The binder covers a mostly helical face of its target, a DUF5872 domain-containing protein from a viral metagenome. On this face, tyrosines and small hydrophobic side chains lie among lysines and arginines.

Target sequence: MPSRHTRKNTPWKGWNKQVPGTHQKTLMLKRCGKKCFLGSNKSFPICKKNTCTVSKKGVYAAYVRSRQYSSKGRKYKTIASKSRKMLLKM

The binder is a nanobody of 116 residues, numbered sequentially along the chain.

Starting sequence: QVQLQESGGGLVQAGGSLRLSCVASGRLSSSTILVWFRQAPGKERKFVAAILGDLTLYAESVKGRFTISRDNAKNTVHLQMNSLKPEDTAVYYCHSLDLRTEEEYWGKGTQVTVSS

Predicted starting complex, target first:
């Protein structure tokens, strides 16, 4: 690893504020639309990275996580129901 | 009707390993999710890991240390737990959920105790 540094400057600052996950979700929403998210505000992404293709693992992750949070709000129950139906079709 | 039976719990020192097993009596469909949960004293039951076919998911606190797997011939799911920490101390529960019927079953749990 070249310890030079090159990372102690601007890249570190900008990169932290544009964490790849957040930036990638924004690009995915713009390019692919809402079909890649089961929740609002870019939450519960389900498309394979760098594509607009719904991924079975993504839907599965959405299902498991929404079930964990189902007591915290109706929206999570809705996401669980939708993701379950998608998994059964795939 | 499915019955789930966990085994493999016990007392282990921090840094050690344990392998949990959960045997299902009765047939599990290909649409069945098998899940490990754990519950520490006085706390809510928490997700640990899940498997559906070849798809696996892990709680962030156990990624890299725990591995879920299934043995279809034996109707068994395993949880390999490595690099155990005192925070992993809990009763571990096996859970099955059929996506088609929404039928759920729980095992009785197995105690895992990790000492310092």
């Amino acid at each position: 690893m070249p310890s030079r540094h090159t990372r102690k400057n601007t890249p570190w600052k900008g990169w932290n504020k544009q964490v790849p996950g957040t930036h990638q979700k924004t690009l995915m929403l713009k390019r692919c639309g809402k079909k890649c998210f089961l929740g609002s505000n870019k939450s519960f992404p389900i498309c394979k990275k760098n594509t607009c293709t719904v991924s079975k693992k993504g839907v599965y992750a959405a299902y498991v996580r929404s079930r964990q949070y189902s007591s915290k709000g109706r929206k999570y129950k809705t996401i669980a129901s939708k993701s379950r139906k998608m998994l059964l079709k795939m | 009707q499915v019955q789930l039976q966990e085994s493999g719990g016990g007392l282990v020192q921090a840094g050690g390993s344990l392998r949990l097993s959960c045997v299902a009596s009765g047939r599990l469909s290909s649409s069945t999710i098998l899940v490990w949960f754990r519950q520490a004293p006085g706390k809510e039951r928490k997700f640990v890991a899940a498997i559906l076919g070849d798809l696996t998911l892990y709680a962030e606190s156990v990624k890299g240390r725990f591995t879920i797997s299934r043995d279809n011939a034996k109707n068994t799911v395993h949880l390999q737990m490595n690099s155990l920490k005192p925070e992993d101390t809990a009763v571990y529960y096996c859970h099955s959920l059929d996506l088609r019927t929404e039928e759920e079953y729980w095992g009785k749990g197995t105690q895992v105790t990790v000492s310092s």

The structures and binding effects described here may be plausible, but all are computed and none has been measured.

Trial 1 makes L52→I in the binder's CDR2, where the leucine packs against target Y60 and shares a backbone hydrogen bond with it. The variant is predicted to engage the target less strongly than the starting design, and it has no reliable pose. Since the isomers are about equally hydrophobic, shape is the likely issue: isoleucine branches next to the backbone and may fit the ring less well.

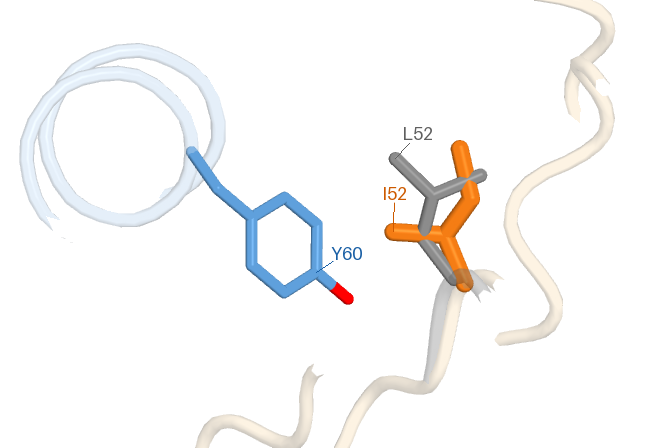
L52→I beside target Y60, laid onto the earlier pose, with the old side chain gray, the new one orange and target residues blue. Here and below, any dashes link polar atoms that lie close in one sampled model; the text counts only contacts that most of the models share.

Trial 2 pairs L55→W with R100→K. Binder L55 rests on target K56, K57 and Y60, while R100, in CDR3, touches target L88 and makes a backbone hydrogen bond with R84. This version is predicted to bind far more loosely, with its placement uncertain. Tryptophan may crowd CDR2, but the lysine could also be responsible.

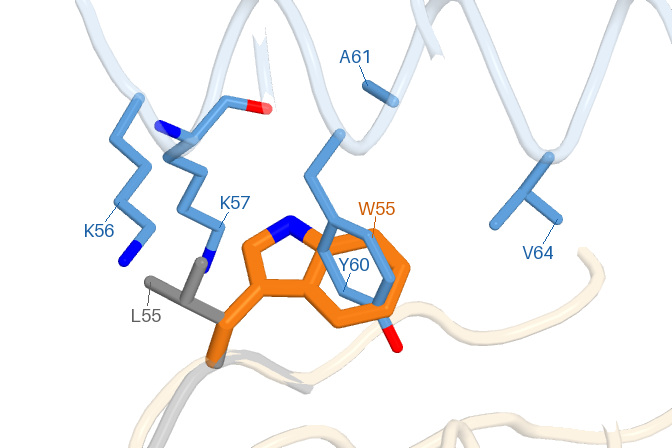
L55→W laid onto the earlier pose, with target K56, K57, Y60, A61 and V64.

Trial 3 combines L52→N, L55→V and E102→Q. Both leucines lie against target Y60, and binder E102 forms a salt bridge with target R84. By the model's reckoning this is a weaker binder than the starting design. No dependable pose emerges, though reduced hydrophobic cover on Y60 and the loss of an acid facing arginine are both plausible costs.

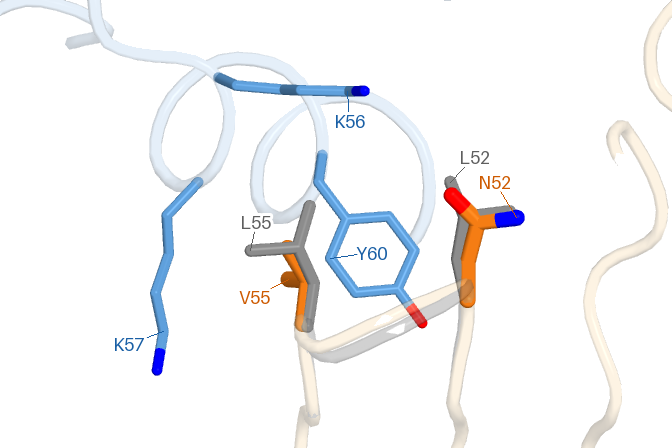
L55→V and L52→N laid onto the earlier pose, with target K56, K57 and Y60.

Trial 4 tests L99→D. This CDR3 leucine nestles among target Y63, L87 and L88, with a backbone hydrogen bond to R84. Predicted binding drops sharply, and the complex cannot be modelled with confidence. Even with R84 nearby, the spot is largely hydrophobic, and a carboxylate would probably give up water there for little in return.

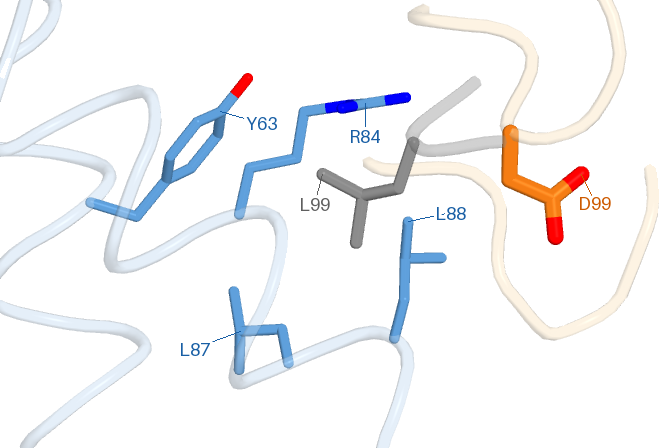
L99→D laid onto the earlier pose, with target Y63, R84, L87 and L88.

Trial 5 brings together L55→D, E103→A and E104→G. Binder L55 sits against target Y60 and the lysines K56 and K57, E103 has no lasting contact, and E104 pairs with target R67. The variant is predicted to engage the target more strongly, and it becomes the best design so far, carrying all three mutations forward.

D55 forms a salt bridge with target K56, still packs on Y60 and adds a backbone hydrogen bond to it. A103 and G104 only graze R67. The nanobody also shifts, so that framework residues F37 and R45 reach target Q68. Meanwhile binder F47 leaves Q68, L57 leaves V64, and A50 loses its hydrogen bond to Y60. An acid beside two lysines makes chemical sense, but the gain belongs to the mutations as a set.

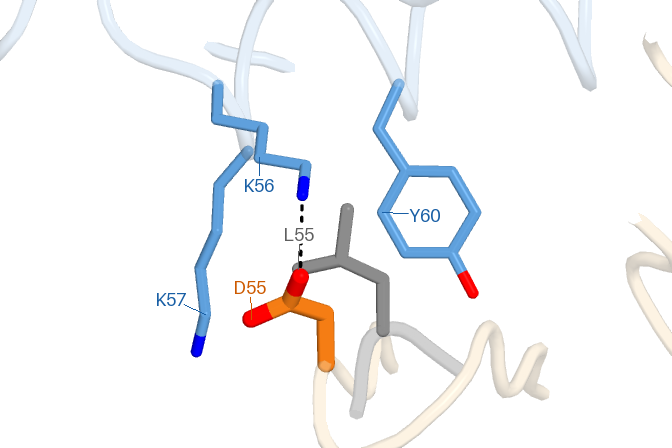
L55→D with target K56, K57 and Y60.

Trial 6 makes D55→L and T56→P. Binder D55 holds the salt bridge to target K56, and binder T56 has a backbone hydrogen bond with target K57. The pair is predicted to bind more loosely than the best design so far. Proline keeps that hydrogen bond, and leucine packs on target K57 and Y60. The missing charge pair is the likeliest cost, apparently not repaid by regained contacts from binder A50 to Y60 and L99 to L88.

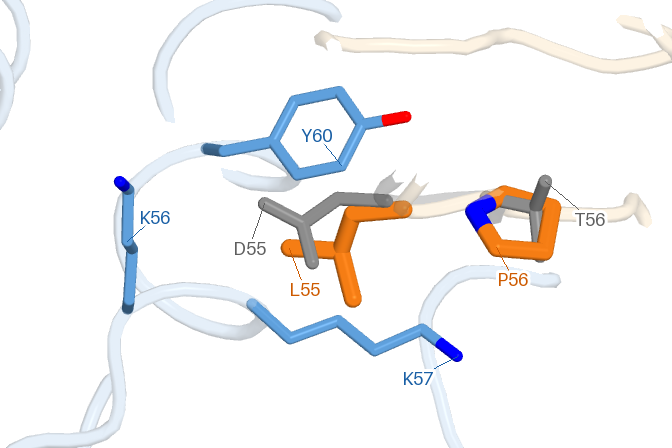
D55→L and T56→P with target K56, K57 and Y60.

Trial 7 tries D55→L, T56→A and G104→E. The first two positions engage target K56 and K57 respectively, while the glycine only brushes R67. The model rates this a weaker binder than the best design so far. Alanine preserves the backbone bond, and E104 recovers its salt bridge to R67. However, the bridge to K56 goes, and the pose shifts, breaking the framework contacts with Q68 and a backbone bond from binder E102 to R67. It looks like a poor exchange.

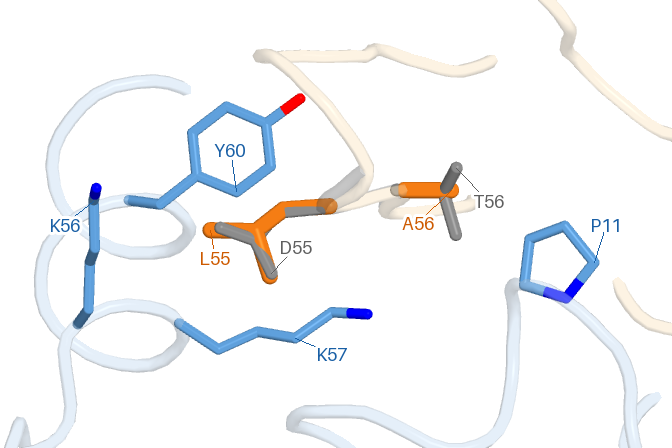
D55→L and T56→A with target P11, K56, K57 and Y60, the old binder laid onto the new pose.

Trial 8 introduces A50→P, L97→F and L99→I. Binder A50 makes only slight contact with target Y60, L97 lies against Y63 and R67, and L99 against Y63 and L87. Computed binding falls steeply, leaving no trustworthy pose. Both CDR3 replacements are hydrophobic, so their shapes may be at fault, or proline may distort the start of CDR2.

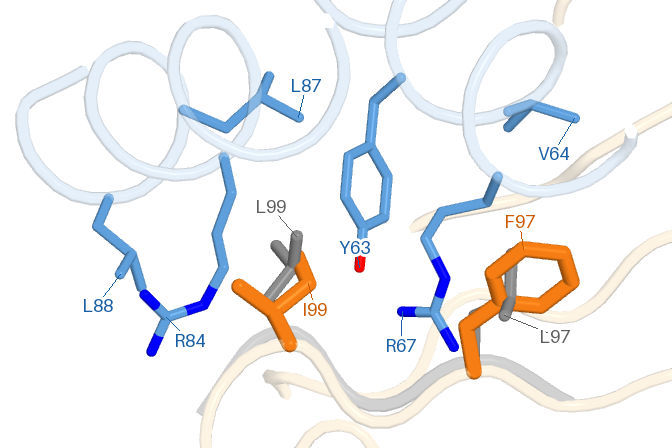
L99→I and L97→F laid onto the earlier pose, with target Y63, V64, R67, R84, L87 and L88.

Trial 9 makes L97→Q alone, replacing the leucine that rests on target Y63 and R67. The variant is predicted to engage the target less strongly than the best design so far. Glutamine keeps both neighbours and even hydrogen bonds to R67. Yet the pose moves, and binder R45, R100 and E102 lose their backbone bonds to target Q68, R84 and R67 respectively. The new polar contact seems to come at the expense of the surrounding fit.

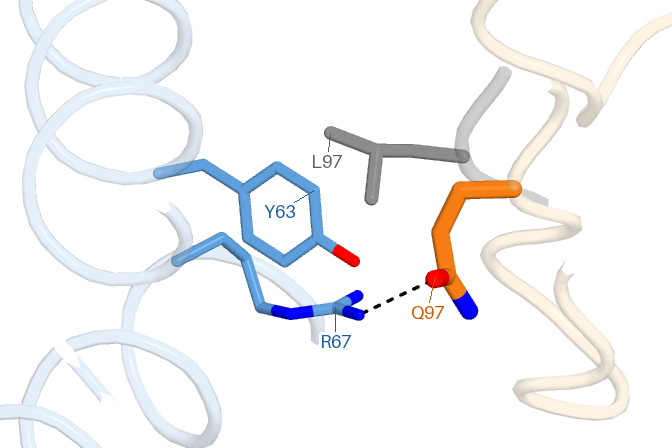
L97→Q with target Y63 and R67.

Trial 10 tests L57→G. The binder's L57 lies across target K57, Y60 and A61. Predicted binding is much looser, and the nanobody has no well-defined placement. Glycine removes the whole side chain and makes the backbone more flexible, which probably deprives CDR2 of an anchor on the helix.

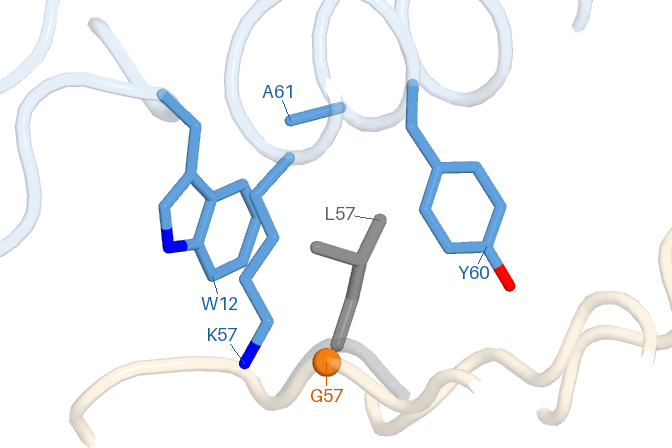
L57→G laid onto the earlier pose, with target W12, K57, Y60 and A61.

Trial 11 makes L97→E, again at the leucine touching target Y63 and R67. By the model's reckoning this is a far weaker binder, and its pose is unreliable. The arginine might seem to invite an acid, but glutamate fares worse than its neutral counterpart glutamine. That suggests the position needs nonpolar contact with the tyrosine ring and the arginine's aliphatic stem.

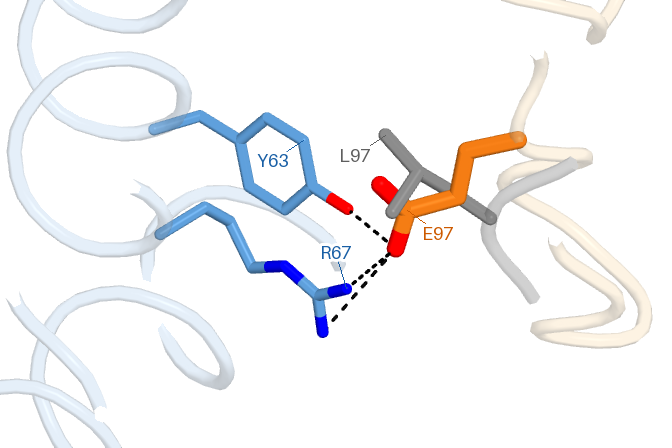
L97→E with target Y63 and R67.

Trial 12 combines D55→L, L57→G and Y58→L. Binder D55 pairs with target K56, L57 covers Y60 and A61, and Y58 just reaches target K13. Predicted binding goes down a long way, with no credible pose. L57→G did as much alone, so this says little about the other two mutations.

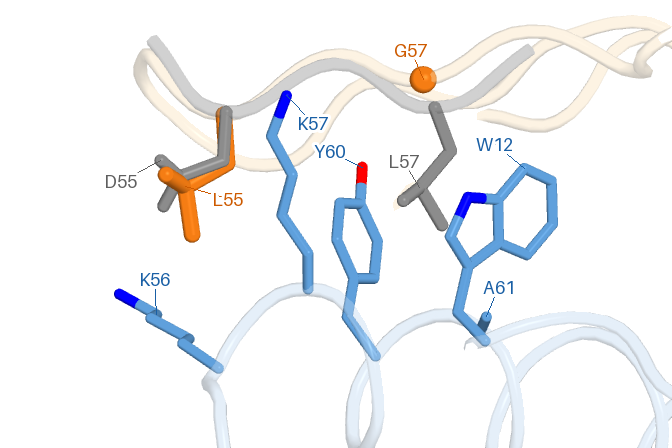
D55→L and L57→G laid onto the earlier pose, with target W12, K56, K57, Y60 and A61.

Trial 13 joins D55→L, T56→P and G104→E, at positions facing target K56, K57 and, marginally, R67. The variant is predicted to engage the target less strongly than the best design so far. E104 bridges to R67, but the charge pair with K56 disappears, P56 makes no stable contact, and binder F37 and R45 let go of Q68. Every attempt to restore leucine at 55 has lost ground, which supports the aspartate, although never in isolation.

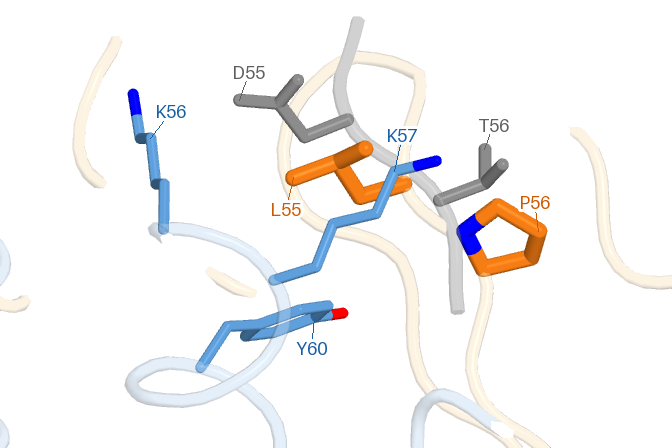
D55→L and T56→P with target K56, K57 and Y60.

Trial 14 makes A50→W, L99→W and R100→D. Binder A50 skims target Y60, L99 packs against Y63 and L87, and both L99 and R100 share backbone hydrogen bonds with R84. The result is predicted to bind far more loosely, and its position on the target is unresolved. Two tryptophans may be more than the interface can hold, though the charge reversal cannot be excluded as a cause.

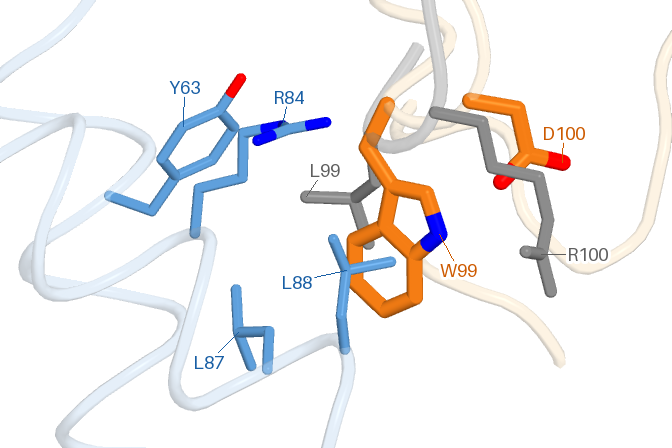
L99→W and R100→D laid onto the earlier pose, with target Y63, R84, L87 and L88.

Trial 15 tests L52→Y, at the leucine that meets target Y60 through packing and a backbone hydrogen bond. The model rates the variant a stronger binder than the best design so far, and the tyrosine is kept. It gives up that hydrogen bond but packs on both Y60 and target K56. Binder A50 regains its own backbone bond to Y60, and L57 now reaches target W15. A broad, flat ring probably spans the tyrosine and the lysine's stem better than either leucine or isoleucine can.

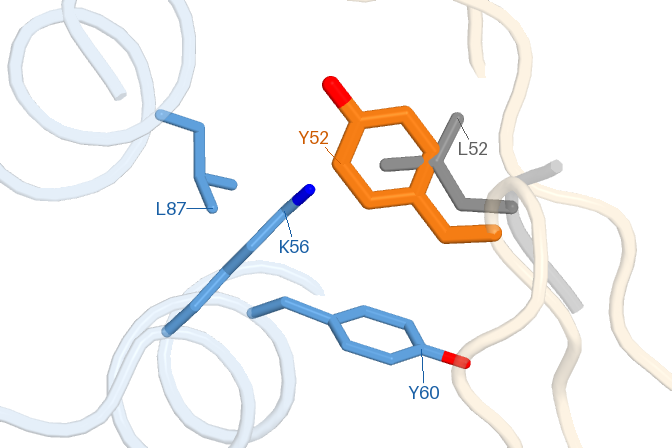
L52→Y with target K56, Y60 and L87.

Trial 16 pairs S31→T with T56→P. Binder S31, in CDR1, has no consistent target contact, and T56 has its backbone bond to target K57. Predicted binding goes up, and both mutations join the best design so far. T31 lightly touches target L88, on which binder L99 now packs again, and P56 retains the backbone bond. Proline may steady the CDR2 turn, but either mutation could supply the gain. Its earlier appearances both came with the loss of D55, which may have masked any benefit.

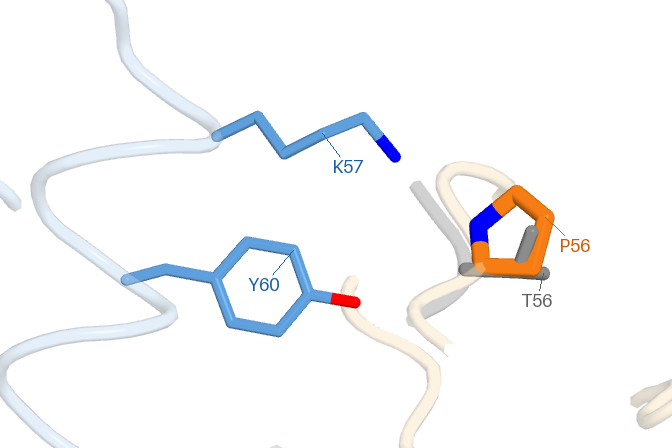
T56→P with target K57 and Y60.

Trial 17 makes I33→G and P56→R. Binder I33, in CDR1, sits on target Y60, Y63 and V64, while P56 bonds through its backbone to target K57. The variant is predicted to engage the target far less strongly than the best design so far. G33 hardly reaches Y60, and R56 hardly reaches K57. Binder A50 and D55 lose their backbone bonds to Y60, and D55 loses its salt bridge, which by now runs to K57. A hole in the central packing and a positive charge near the lysines could each contribute.

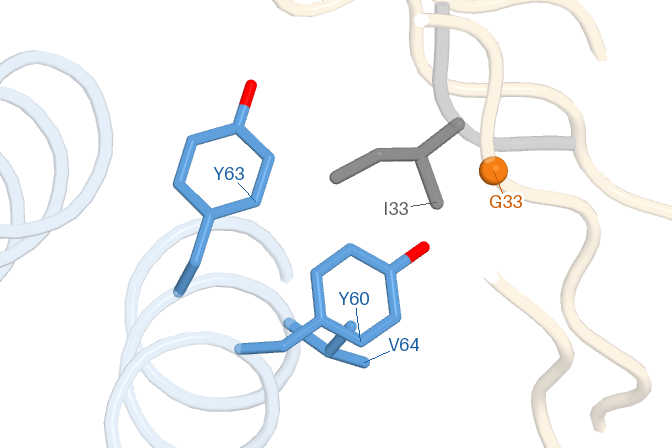
I33→G with target Y60, Y63 and V64.

Trial 18 combines Y52→L, L57→V and D98→V. Binder Y52 covers target K56 and Y60, L57 contacts W15, K57, Y60 and A61, and D98 grazes Y63. This version is predicted to bind much more loosely. L52 recovers its backbone bond to Y60 but loses K56, while the shorter V57 loses A61 and its own backbone bond to Y60. V98 makes no lasting contact, and binder L99 stops packing on target R84. Thinner CDR2 packing is a likely cause, though D98 might also help shape CDR3.

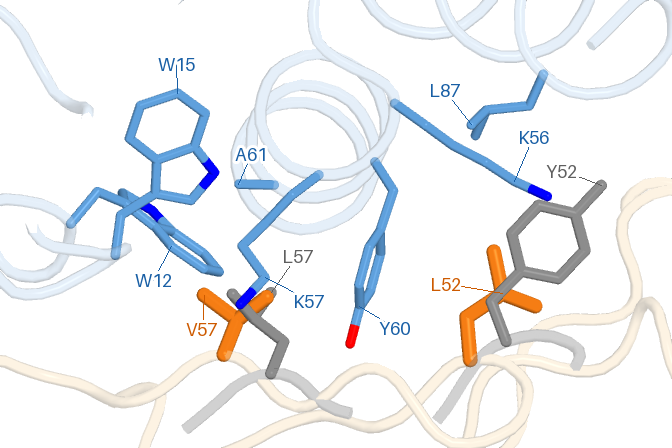
L57→V and Y52→L with target W12, W15, K56, K57, Y60, A61 and L87.

The best design overall comes from trial 16 and carries S31→T, L52→Y, L55→D, T56→P, E103→A and E104→G. It is predicted to bind far better than the starting design, with a confidently modelled interface.

Final sequence: QVQLQESGGGLVQAGGSLRLSCVASGRLSSTTILVWFRQAPGKERKFVAAIYGDDPLYAESVKGRFTISRDNAKNTVHLQMNSLKPEDTAVYYCHSLDLRTEAGYWGKGTQVTVSS

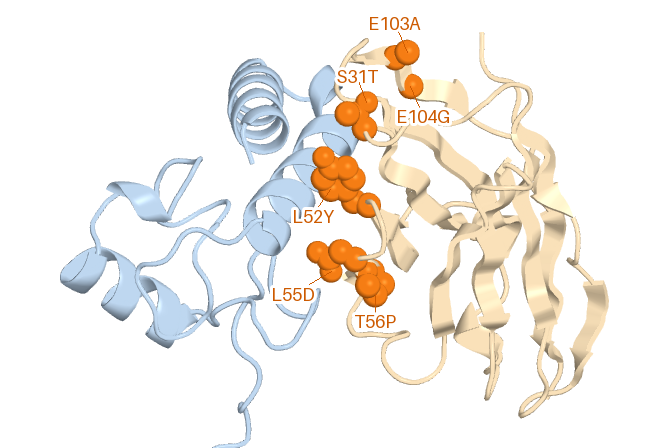
The whole final complex, with the target pale blue, the binder pale orange and side chains that differ from the start as orange spheres.

Against this target, the predictions favor close hydrophobic packing around target Y60, Y63 and V64. Binder I33 spans that patch, while an aromatic ring at 52 and a full leucine side chain at 57 flank Y60. In CDR3, leucine is preferred at 97, against target Y63 and R67, and at 99, against Y63, L87 and L88.

Acids are favored around the rim, where binder D55 meets target K56 or K57, E102 meets R84, and framework E44 meets K72, although none was tested alone. Proline suits binder position 56 in the company of Y52, D55 and T31. Small residues serve at 103 and 104, in a pose that brings binder F37 and R45 against target Q68.

The predictions argue against polar or charged replacements for the CDR3 leucines, even with an arginine close by, and against isoleucine at 52 or glycine at 57. With less certainty, because other mutations came along, they also discourage glycine at 33, arginine at 56 and tryptophan at 50, 55 or 99. An added hydrogen bond or salt bridge appears worthwhile only when the packing and pose around it survive.